Researcher: This site, on a four-helix bundle protein, poses a mixed chemical problem. Greasy side chains (phenylalanine, tryptophan, tyrosine, isoleucine) lie close to glutamates, aspartates, lysines and arginines. A binder has to cover the grease without leaving charges badly matched. These are the sequences.
Target: MTKTERTKFIDTLEVWVKECESFYKAFKKDFSKRPDAVEELIYRCLQVVAISEYLYSAQFIDVKKYLEIADRLEKIGVTKSQRNYFAEKINKIK
Starting binder: MARKILDELYELYEEYKEALSKNELDEAAELYREKKRKAFALRRVLRSDPNATEEDYKELKDISDKFLFAIIKYFKKNPEDVLKLLQKLYRFV

The two are predicted to dock like this:
Amino acid sequence: MTKTERTKFIDTLEVWVKECESFYKAFKKDFSKRPDAVEELIYRCLQVVAISEYLYSAQFIDVKKYLEIADRLEKIGVTKSQRNYFAEKINKIK
Amino acid sequence: MARKILDELYELYEEYKEALSKNELDEAAELYREKKRKAFALRRVLRSDPNATEEDYKELKDISDKFLFAIIKYFKKNPEDVLKLLQKLYRFV
């Protein structure tokens, strides 16, 4: 995989993570009144988790980028249990 | 109303799997975006429905996960298409 291709994967993931962070910032004051918004945010984050787990396992991104993304999503509310769930499931997909 | 949307999600999932199997990436991305819209609508319906149960929410989570697992399975078989499909999933134009 070329440096250019790796950069495109990173840029694509950055867009997805920033959208999750923006959603969080836009709605965090309303979360107690809007459990649907909390659930939607978590679901969006889990999509990024699943994709980043695959990309790391397939060596499209390195461990530094993977851990950076994991940390950013954890600050929004993704649990280690949720992340481990997707890691396990994705590694079992043929 | 919640059951209807959930049934539509299951039908959409079958169409999504078929599009992936045929390498119809634009169609698959459109179906994934429709899934996101329907799943969000179902979540709102469930939150306003006093008869909604935890099993309803679990079913929504399970069908949503199926879309993710199907696309990961596609990626493993077609690594050369991964970037292209990821970019189609989040394209705003």

Modeller: The structures are modelled, and every verdict on binding rests on computed interface scores, not on experiment; whether any design really binds is unknown. In the starting model, the binder's helix 2 faces the target's acidic Asp36, Glu39 and Glu40, while its helices 3 and 4 cover mostly greasy surface. The starting binder is the first reference, and a variant replaces it only if it is predicted to bind better.

Researcher: Take three swaps together: tyrosine 32 to serine, leucine 68 to tryptophan and valine 82 to isoleucine. In the reference, the binder's Tyr32 hydrogen-bonds to target Gln47, Leu68 touches Gln47 and Phe86, and Val82 sits against Phe9, Tyr54 and Phe60. Would this variant hurt the binder's grip on the target?

Modeller: Yes, the predicted loss is large, and the reference stays. The model gives no reliable placement, so there are no new contacts to read. Tryptophan may be too bulky for Leu68's place, but the three swaps can't be separated.

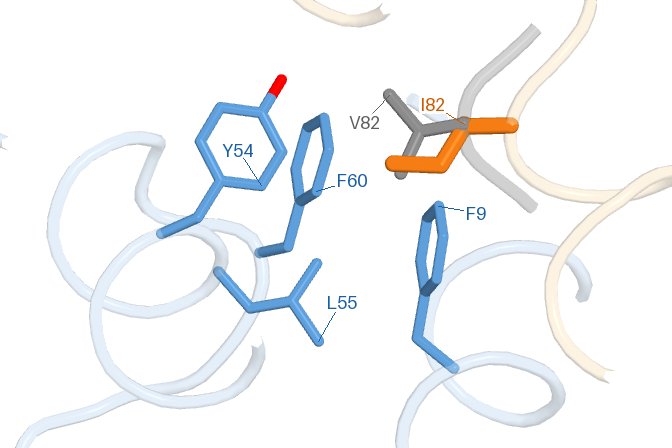
Valine 82 to isoleucine in the binder, old side chain gray and new one orange, with the target's Phe9, Tyr54, Leu55 and Phe60 in blue. Throughout, dashed lines are the polar contacts of just the one model drawn; the description keeps to bonds found in a majority of the models.

Researcher: Next, lysine 35 to glutamate, arginine 43 to leucine and serine 64 to aspartate. Binder Lys35 hydrogen-bonds to target Tyr43, Arg43 forms salt bridges with Glu39 and Glu40, and Ser64 rests against Tyr43. Does this variant weaken the interaction?

Modeller: Yes, it is predicted to weaken it greatly, so the reference is unchanged. Again the pose is too uncertain to list contacts. Together the swaps remove two positive charges and add two negative ones near an acidic patch, which probably contributes.

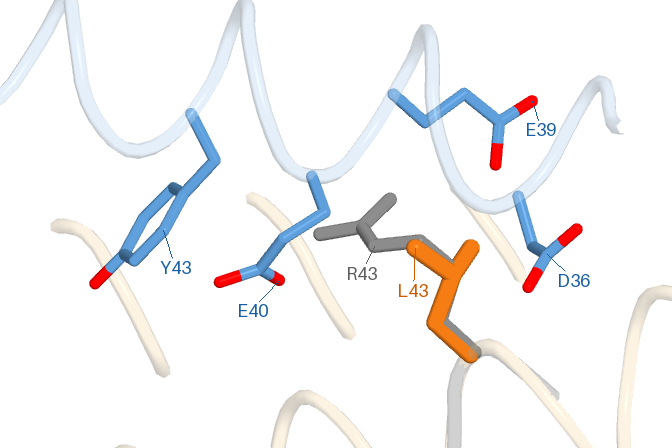
Arginine 43 to leucine, laid onto the earlier design's pose, with target Asp36, Glu39, Glu40 and Tyr43.

Researcher: A single swap now: tyrosine 57 to lysine. Binder Tyr57, on helix 3, only grazes target Glu39. Is binding preserved?

Modeller: Yes, predicted binding is essentially preserved, with no gain to carry forward. Lys57 grazes Glu39 just as the tyrosine did. The contact is probably too slight for its chemistry to matter much.

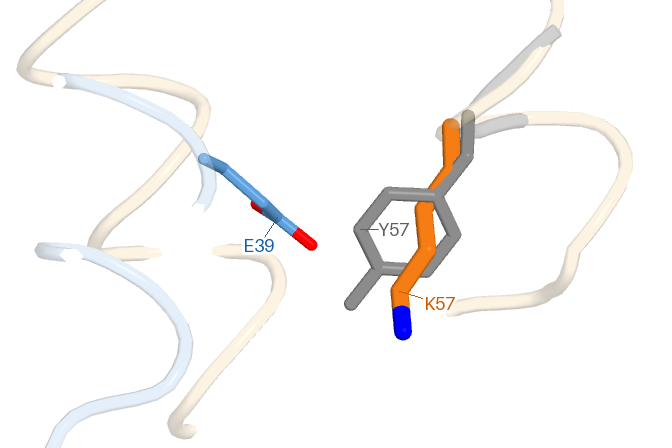
Tyrosine 57 to lysine, with target Glu39.

Researcher: Assess whether another trio damages binding: arginine 43 to leucine, leucine 68 to valine and leucine 86 to proline. Arg43 and Leu68 have the contacts already described; Leu86, on binder helix 4, touches target Phe9, Trp16, Ile51 and Leu55.

Modeller: It does, severely, by prediction, and the reference stands. No dependable pose emerges. Proline tends to break helices, so Pro86 is a natural suspect, though the trio doesn't isolate it.

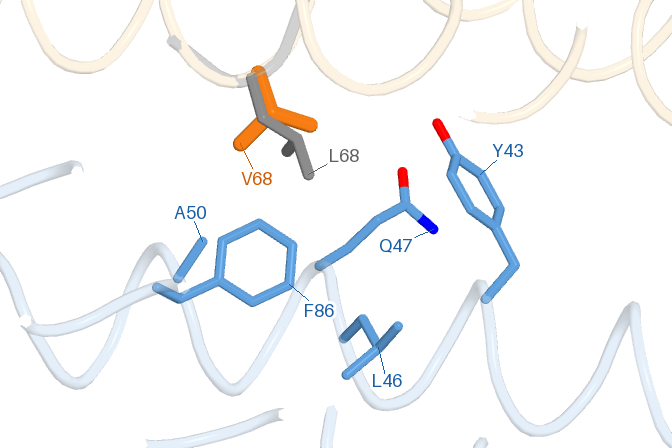
Leucine 68 to valine, laid onto the earlier design's pose, with target Tyr43, Leu46, Gln47, Ala50 and Phe86.

Researcher: Consider serine 64 to threonine, isoleucine 72 to threonine and phenylalanine 92 to tryptophan. Binder Ser64 touches target Tyr43, Ile72 nestles among Ile51, Tyr54, Ile90 and Ile93, and Phe92 has no lasting contact. What's the effect on binding?

Modeller: Negative, and strongly so in the predictions; the reference is kept. The binder shifts on the target. Thr72 keeps only a hydrogen bond to Tyr54, Thr64 holds nothing steadily, and Trp92 meets Tyr43 and Arg44. Elsewhere, Arg43 loses its contact with Glu39 and Arg47 its contact with Asp36. Threonine is smaller and more polar than isoleucine, a likely handicap in a greasy pocket, but it wasn't tested alone.

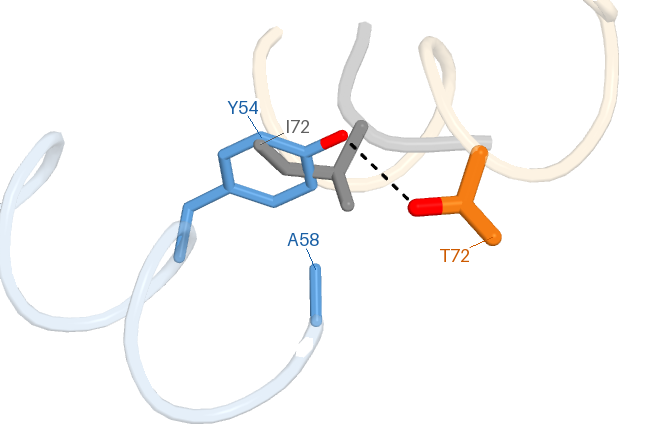
Isoleucine 72 to threonine, the old binder laid onto the new pose, with target Tyr54 and Ala58.

Researcher: On binder helix 3, phenylalanine 69 to tryptophan. Phe69 lies against target Tyr85, Phe86, Lys89 and Ile93. Does this variant bind more tightly or more loosely than the reference?

Modeller: More tightly, by prediction, so it becomes the new reference. Trp69 keeps Phe86, Lys89 and Ile93 but leaves Tyr85. Binder Phe40 now reaches Phe23 and Asp36, while Lys35 loses its hydrogen bond to Tyr43 and Arg43 its salt bridge with Glu39. Tryptophan's larger aromatic surface may help, though this mixed tally doesn't explain the gain.

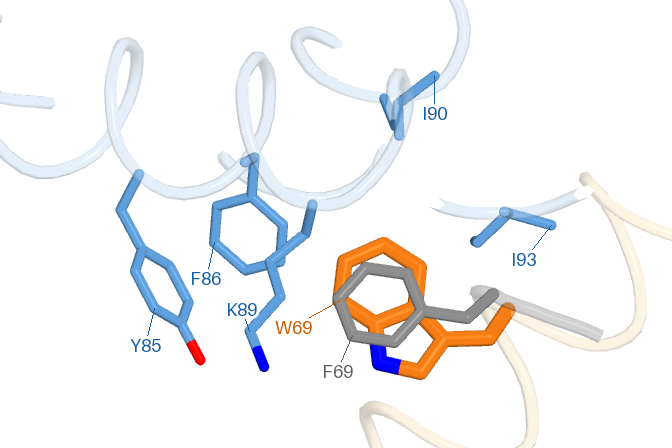
Phenylalanine 69 to tryptophan, with target Tyr85, Phe86, Lys89, Ile90 and Ile93.

Researcher: With Trp69 in place, try phenylalanine 40 to leucine. Binder Phe40, on helix 2, touches target Phe23, Asp36, Ala37 and Glu40. Would that hurt the grip?

Modeller: Yes, binding is predicted to be weaker, so Phe40 stays. Leu40 keeps only Glu40, even though Arg43 regains its salt bridge with Glu39. Leucine is smaller and lacks the aromatic ring, which likely costs it contact.

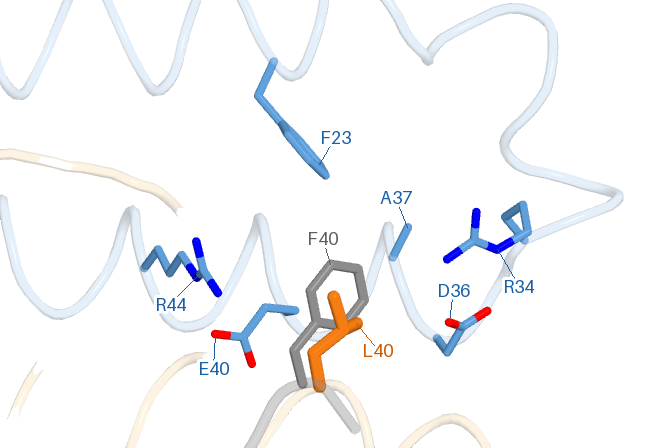
Phenylalanine 40 to leucine, with target Phe23, Arg34, Asp36, Ala37, Glu40 and Arg44.

Researcher: Then arginine 43 to lysine, which keeps the positive charge. In this reference, binder Arg43 lies along target Asp36, Glu39 and Glu40 and forms a salt bridge with Glu40. Does the swap weaken the interaction?

Modeller: Yes, greatly, according to the predictions, and Arg43 remains. Lys43 retains the salt bridge but loses the broader contact, and neighbouring Phe40 lets go of Phe23, Asp36 and Ala37. Charge alone seems insufficient here; arginine's larger head group probably covers the acidic patch better.

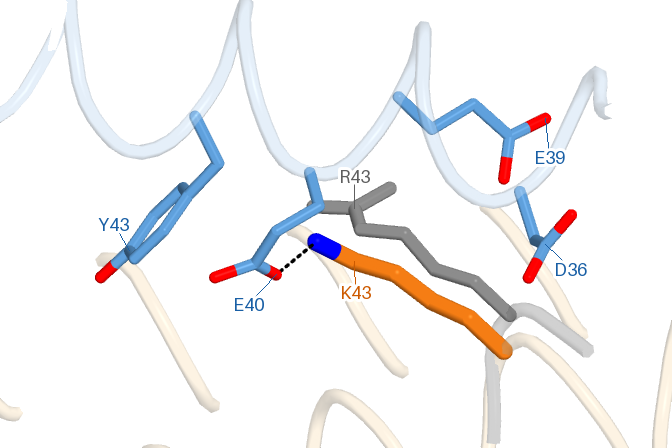
Arginine 43 to lysine, with target Asp36, Glu39, Glu40 and Tyr43.

Researcher: On binder helix 4, leucine 83 to valine. Leu83 sits against target Lys8 and Phe9. Is binding preserved?

Modeller: No, it's predicted to be much reduced, and the reference keeps Leu83. The model can't place this variant reliably, so the contacts give no explanation. Valine's shorter side chain may leave a gap.

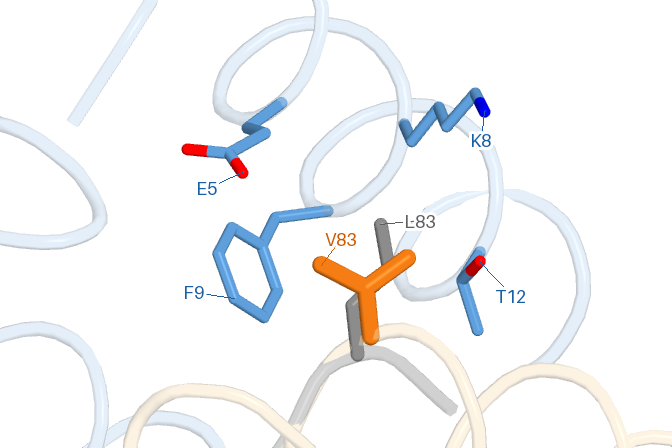
Leucine 83 to valine, with target Glu5, Lys8, Phe9 and Thr12.

Researcher: Back to position 40, with phenylalanine 40 to tyrosine. This keeps the ring that touches target Phe23, Asp36, Ala37 and Glu40, and adds a hydroxyl. Assess whether it damages binding.

Modeller: It does; predicted binding is weaker, and Phe40 stays. Tyr40 gains a hydrogen bond to target Arg34 and still touches Glu40, but loses Phe23, Asp36 and Ala37. The added polarity probably suits the greasy part of this spot poorly.

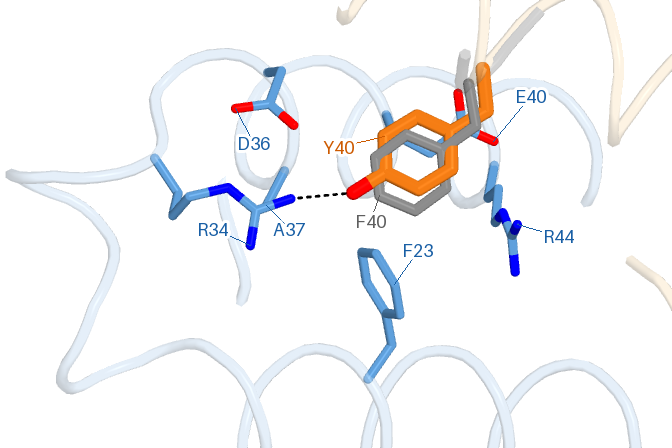
Phenylalanine 40 to tyrosine, with target Phe23, Arg34, Asp36, Ala37, Glu40 and Arg44.

Researcher: And leucine 83 to phenylalanine, a larger side chain facing the same target Lys8 and Phe9? The effect?

Modeller: Negative, with a large predicted loss; the reference is unchanged. Phe83 touches the same two residues, so the contacts don't explain the result. Excess bulk is one possibility.

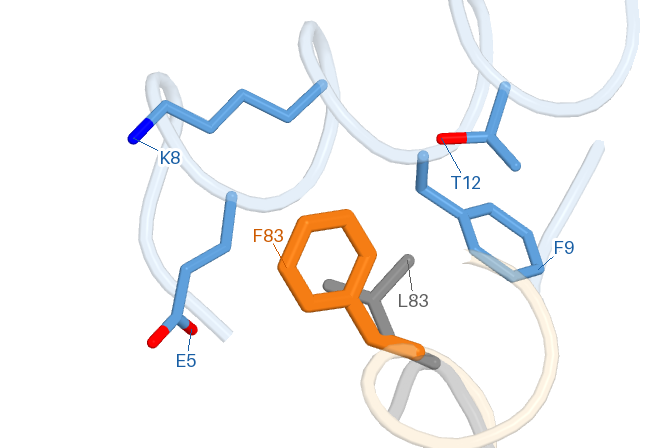
Leucine 83 to phenylalanine, with target Glu5, Lys8, Phe9 and Thr12.

Researcher: Arginine 44 to lysine is another swap that keeps the charge. Binder Arg44 touches target Asp36 but also sits near Arg34, a like charge. Tighter or looser than the reference?

Modeller: Much looser, by prediction, so Arg44 stays. Lys44 only skims Asp36. Weaker contact with that acid may contribute, but it looks too small a change to account for the whole drop.

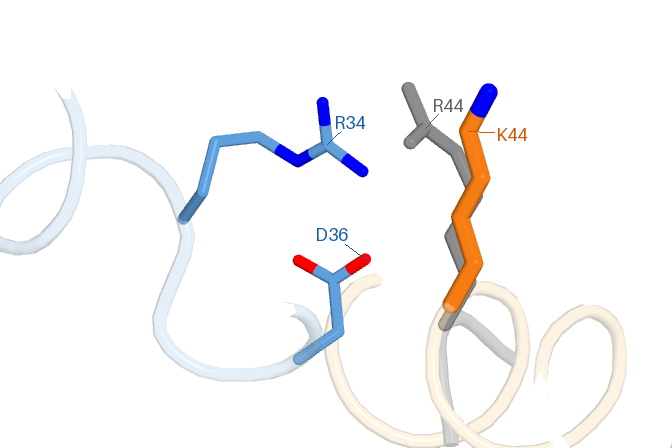
Arginine 44 to lysine, with target Arg34 and Asp36.

Researcher: Three together: arginine 43 to asparagine, leucine 68 to glutamine and phenylalanine 75 to methionine. Arg43 holds the acidic patch, binder Leu68 touches target Gln47, Ile51 and Phe86, and Phe75 covers Tyr54. Would this variant hurt the grip?

Modeller: Yes, severely in the predictions, and nothing is carried forward. No trustworthy pose results. Losing a charge beside acids and putting polar glutamine against greasy residues could both hurt, but their shares are unknown.

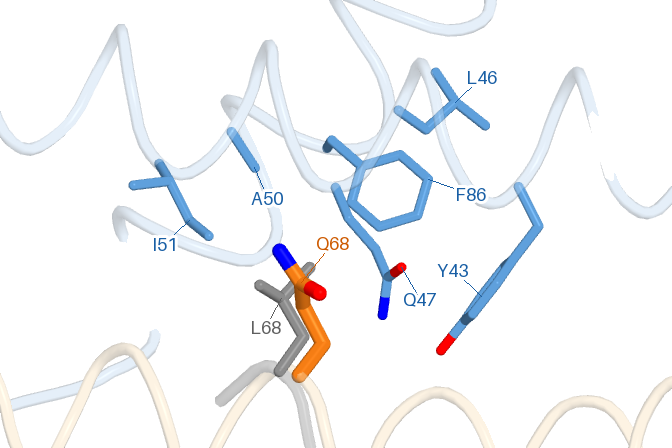
Leucine 68 to glutamine, with target Tyr43, Leu46, Gln47, Ala50, Ile51 and Phe86.

Researcher: Another trio: tyrosine 32 to tryptophan, leucine 86 to valine and arginine 91 to isoleucine. Binder Tyr32 hydrogen-bonds to target Gln47, Leu86 touches Phe9, Trp16 and Leu55, and Arg91 has no steady partner. Does it weaken the interaction?

Modeller: No, the interaction is predicted to tighten, and all three swaps enter the new reference. Trp32 lies against Gln47, Val86 trades Leu55 for Thr12 while keeping Phe9 and Trp16, and Ile91 just brushes Glu19. Tryptophan's extra surface may help, but credit can't be divided among the three.

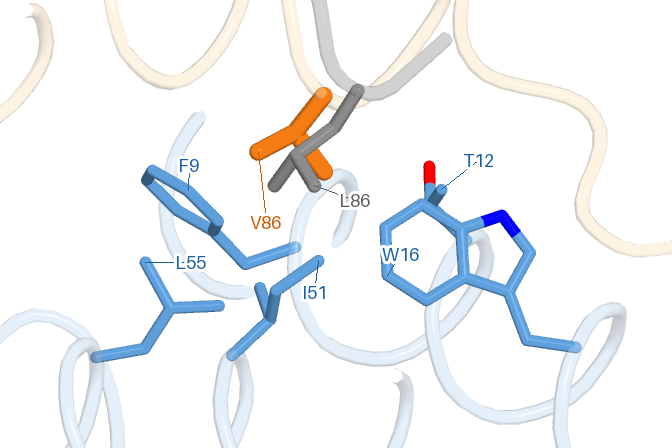
Leucine 86 to valine, with target Phe9, Thr12, Trp16, Ile51 and Leu55.

Researcher: On that reference, lysine 36 to asparagine. Binder Lys36 sits close to target Arg44, positive beside positive. Is binding preserved?

Modeller: Preserved and improved, by prediction, so Asn36 joins the reference. It rests against Arg44 and hydrogen-bonds to Gln47, and nearby Trp32 now touches Ile51. Relief of the charge repulsion is the likely reason.

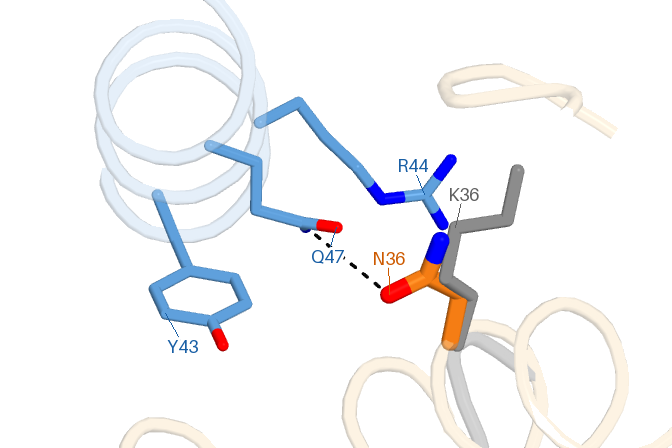
Lysine 36 to asparagine, with target Tyr43, Arg44 and Gln47.

Researcher: Now valine 93 to proline, at the binder's last residue, where Val93 merely brushes target Arg44. Assess whether it damages binding.

Modeller: It doesn't; predicted binding is stable, and the reference keeps Val93. Pro93 brushes Arg44 in the same way, so so slight a contact probably has little influence.

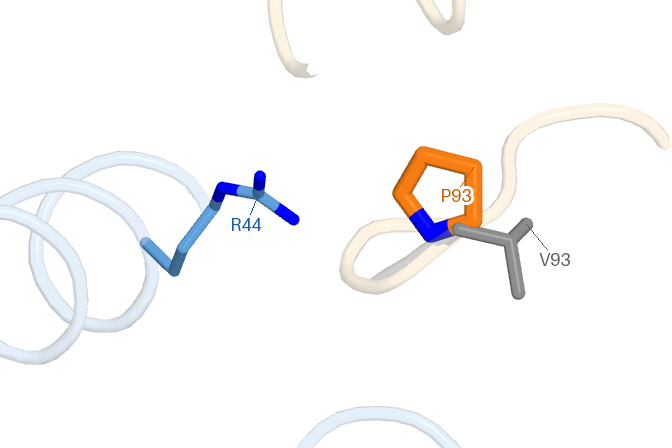
Valine 93 to proline, with target Arg44.

Researcher: Which design is best overall?

Modeller: The one reached with asparagine 36, which also carries Trp32, Trp69, Val86 and Ile91. It is predicted to bind far better than the starting binder.
Best design: MARKILDELYELYEEYKEALSKNELDEAAELWREKNRKAFALRRVLRSDPNATEEDYKELKDISDKFLWAIIKYFKKNPEDVLKLVQKLYIFV

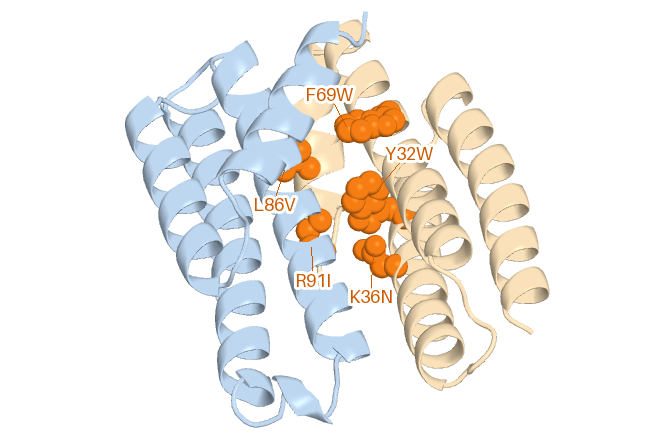
The whole final complex, target pale blue and binder pale orange, with the side chains that differ from the start shown as orange spheres.

Researcher: So what does this target want from a binder?

Modeller: The predictions favor arginine at binder positions 43 and 44, facing the target's Asp36, Glu39 and Glu40; lysine costs a lot at either, despite keeping the charge. Near target Arg44, avoid a positive charge at position 36 and use a small polar side chain such as asparagine.

Position 40 favors phenylalanine over both leucine and tyrosine. Position 69 favors tryptophan, against Phe86, Lys89 and Ile93. Position 83, beside Lys8 and Phe9, favors leucine: valine and phenylalanine both do much worse.

Other lessons are less certain because swaps came together. Greasy side chains at 68, 72 and 75 look worth keeping, since every variant that changed them fares far worse, always with other swaps present. Trp32, Val86 and Ile91 work as a set, while proline at 86 is a poor bet within a helix. Positions 57 and 93 touch the target too lightly to matter much in the swaps tried. Overall, match the acids with arginine, keep the greasy contacts greasy, and don't set positive against positive.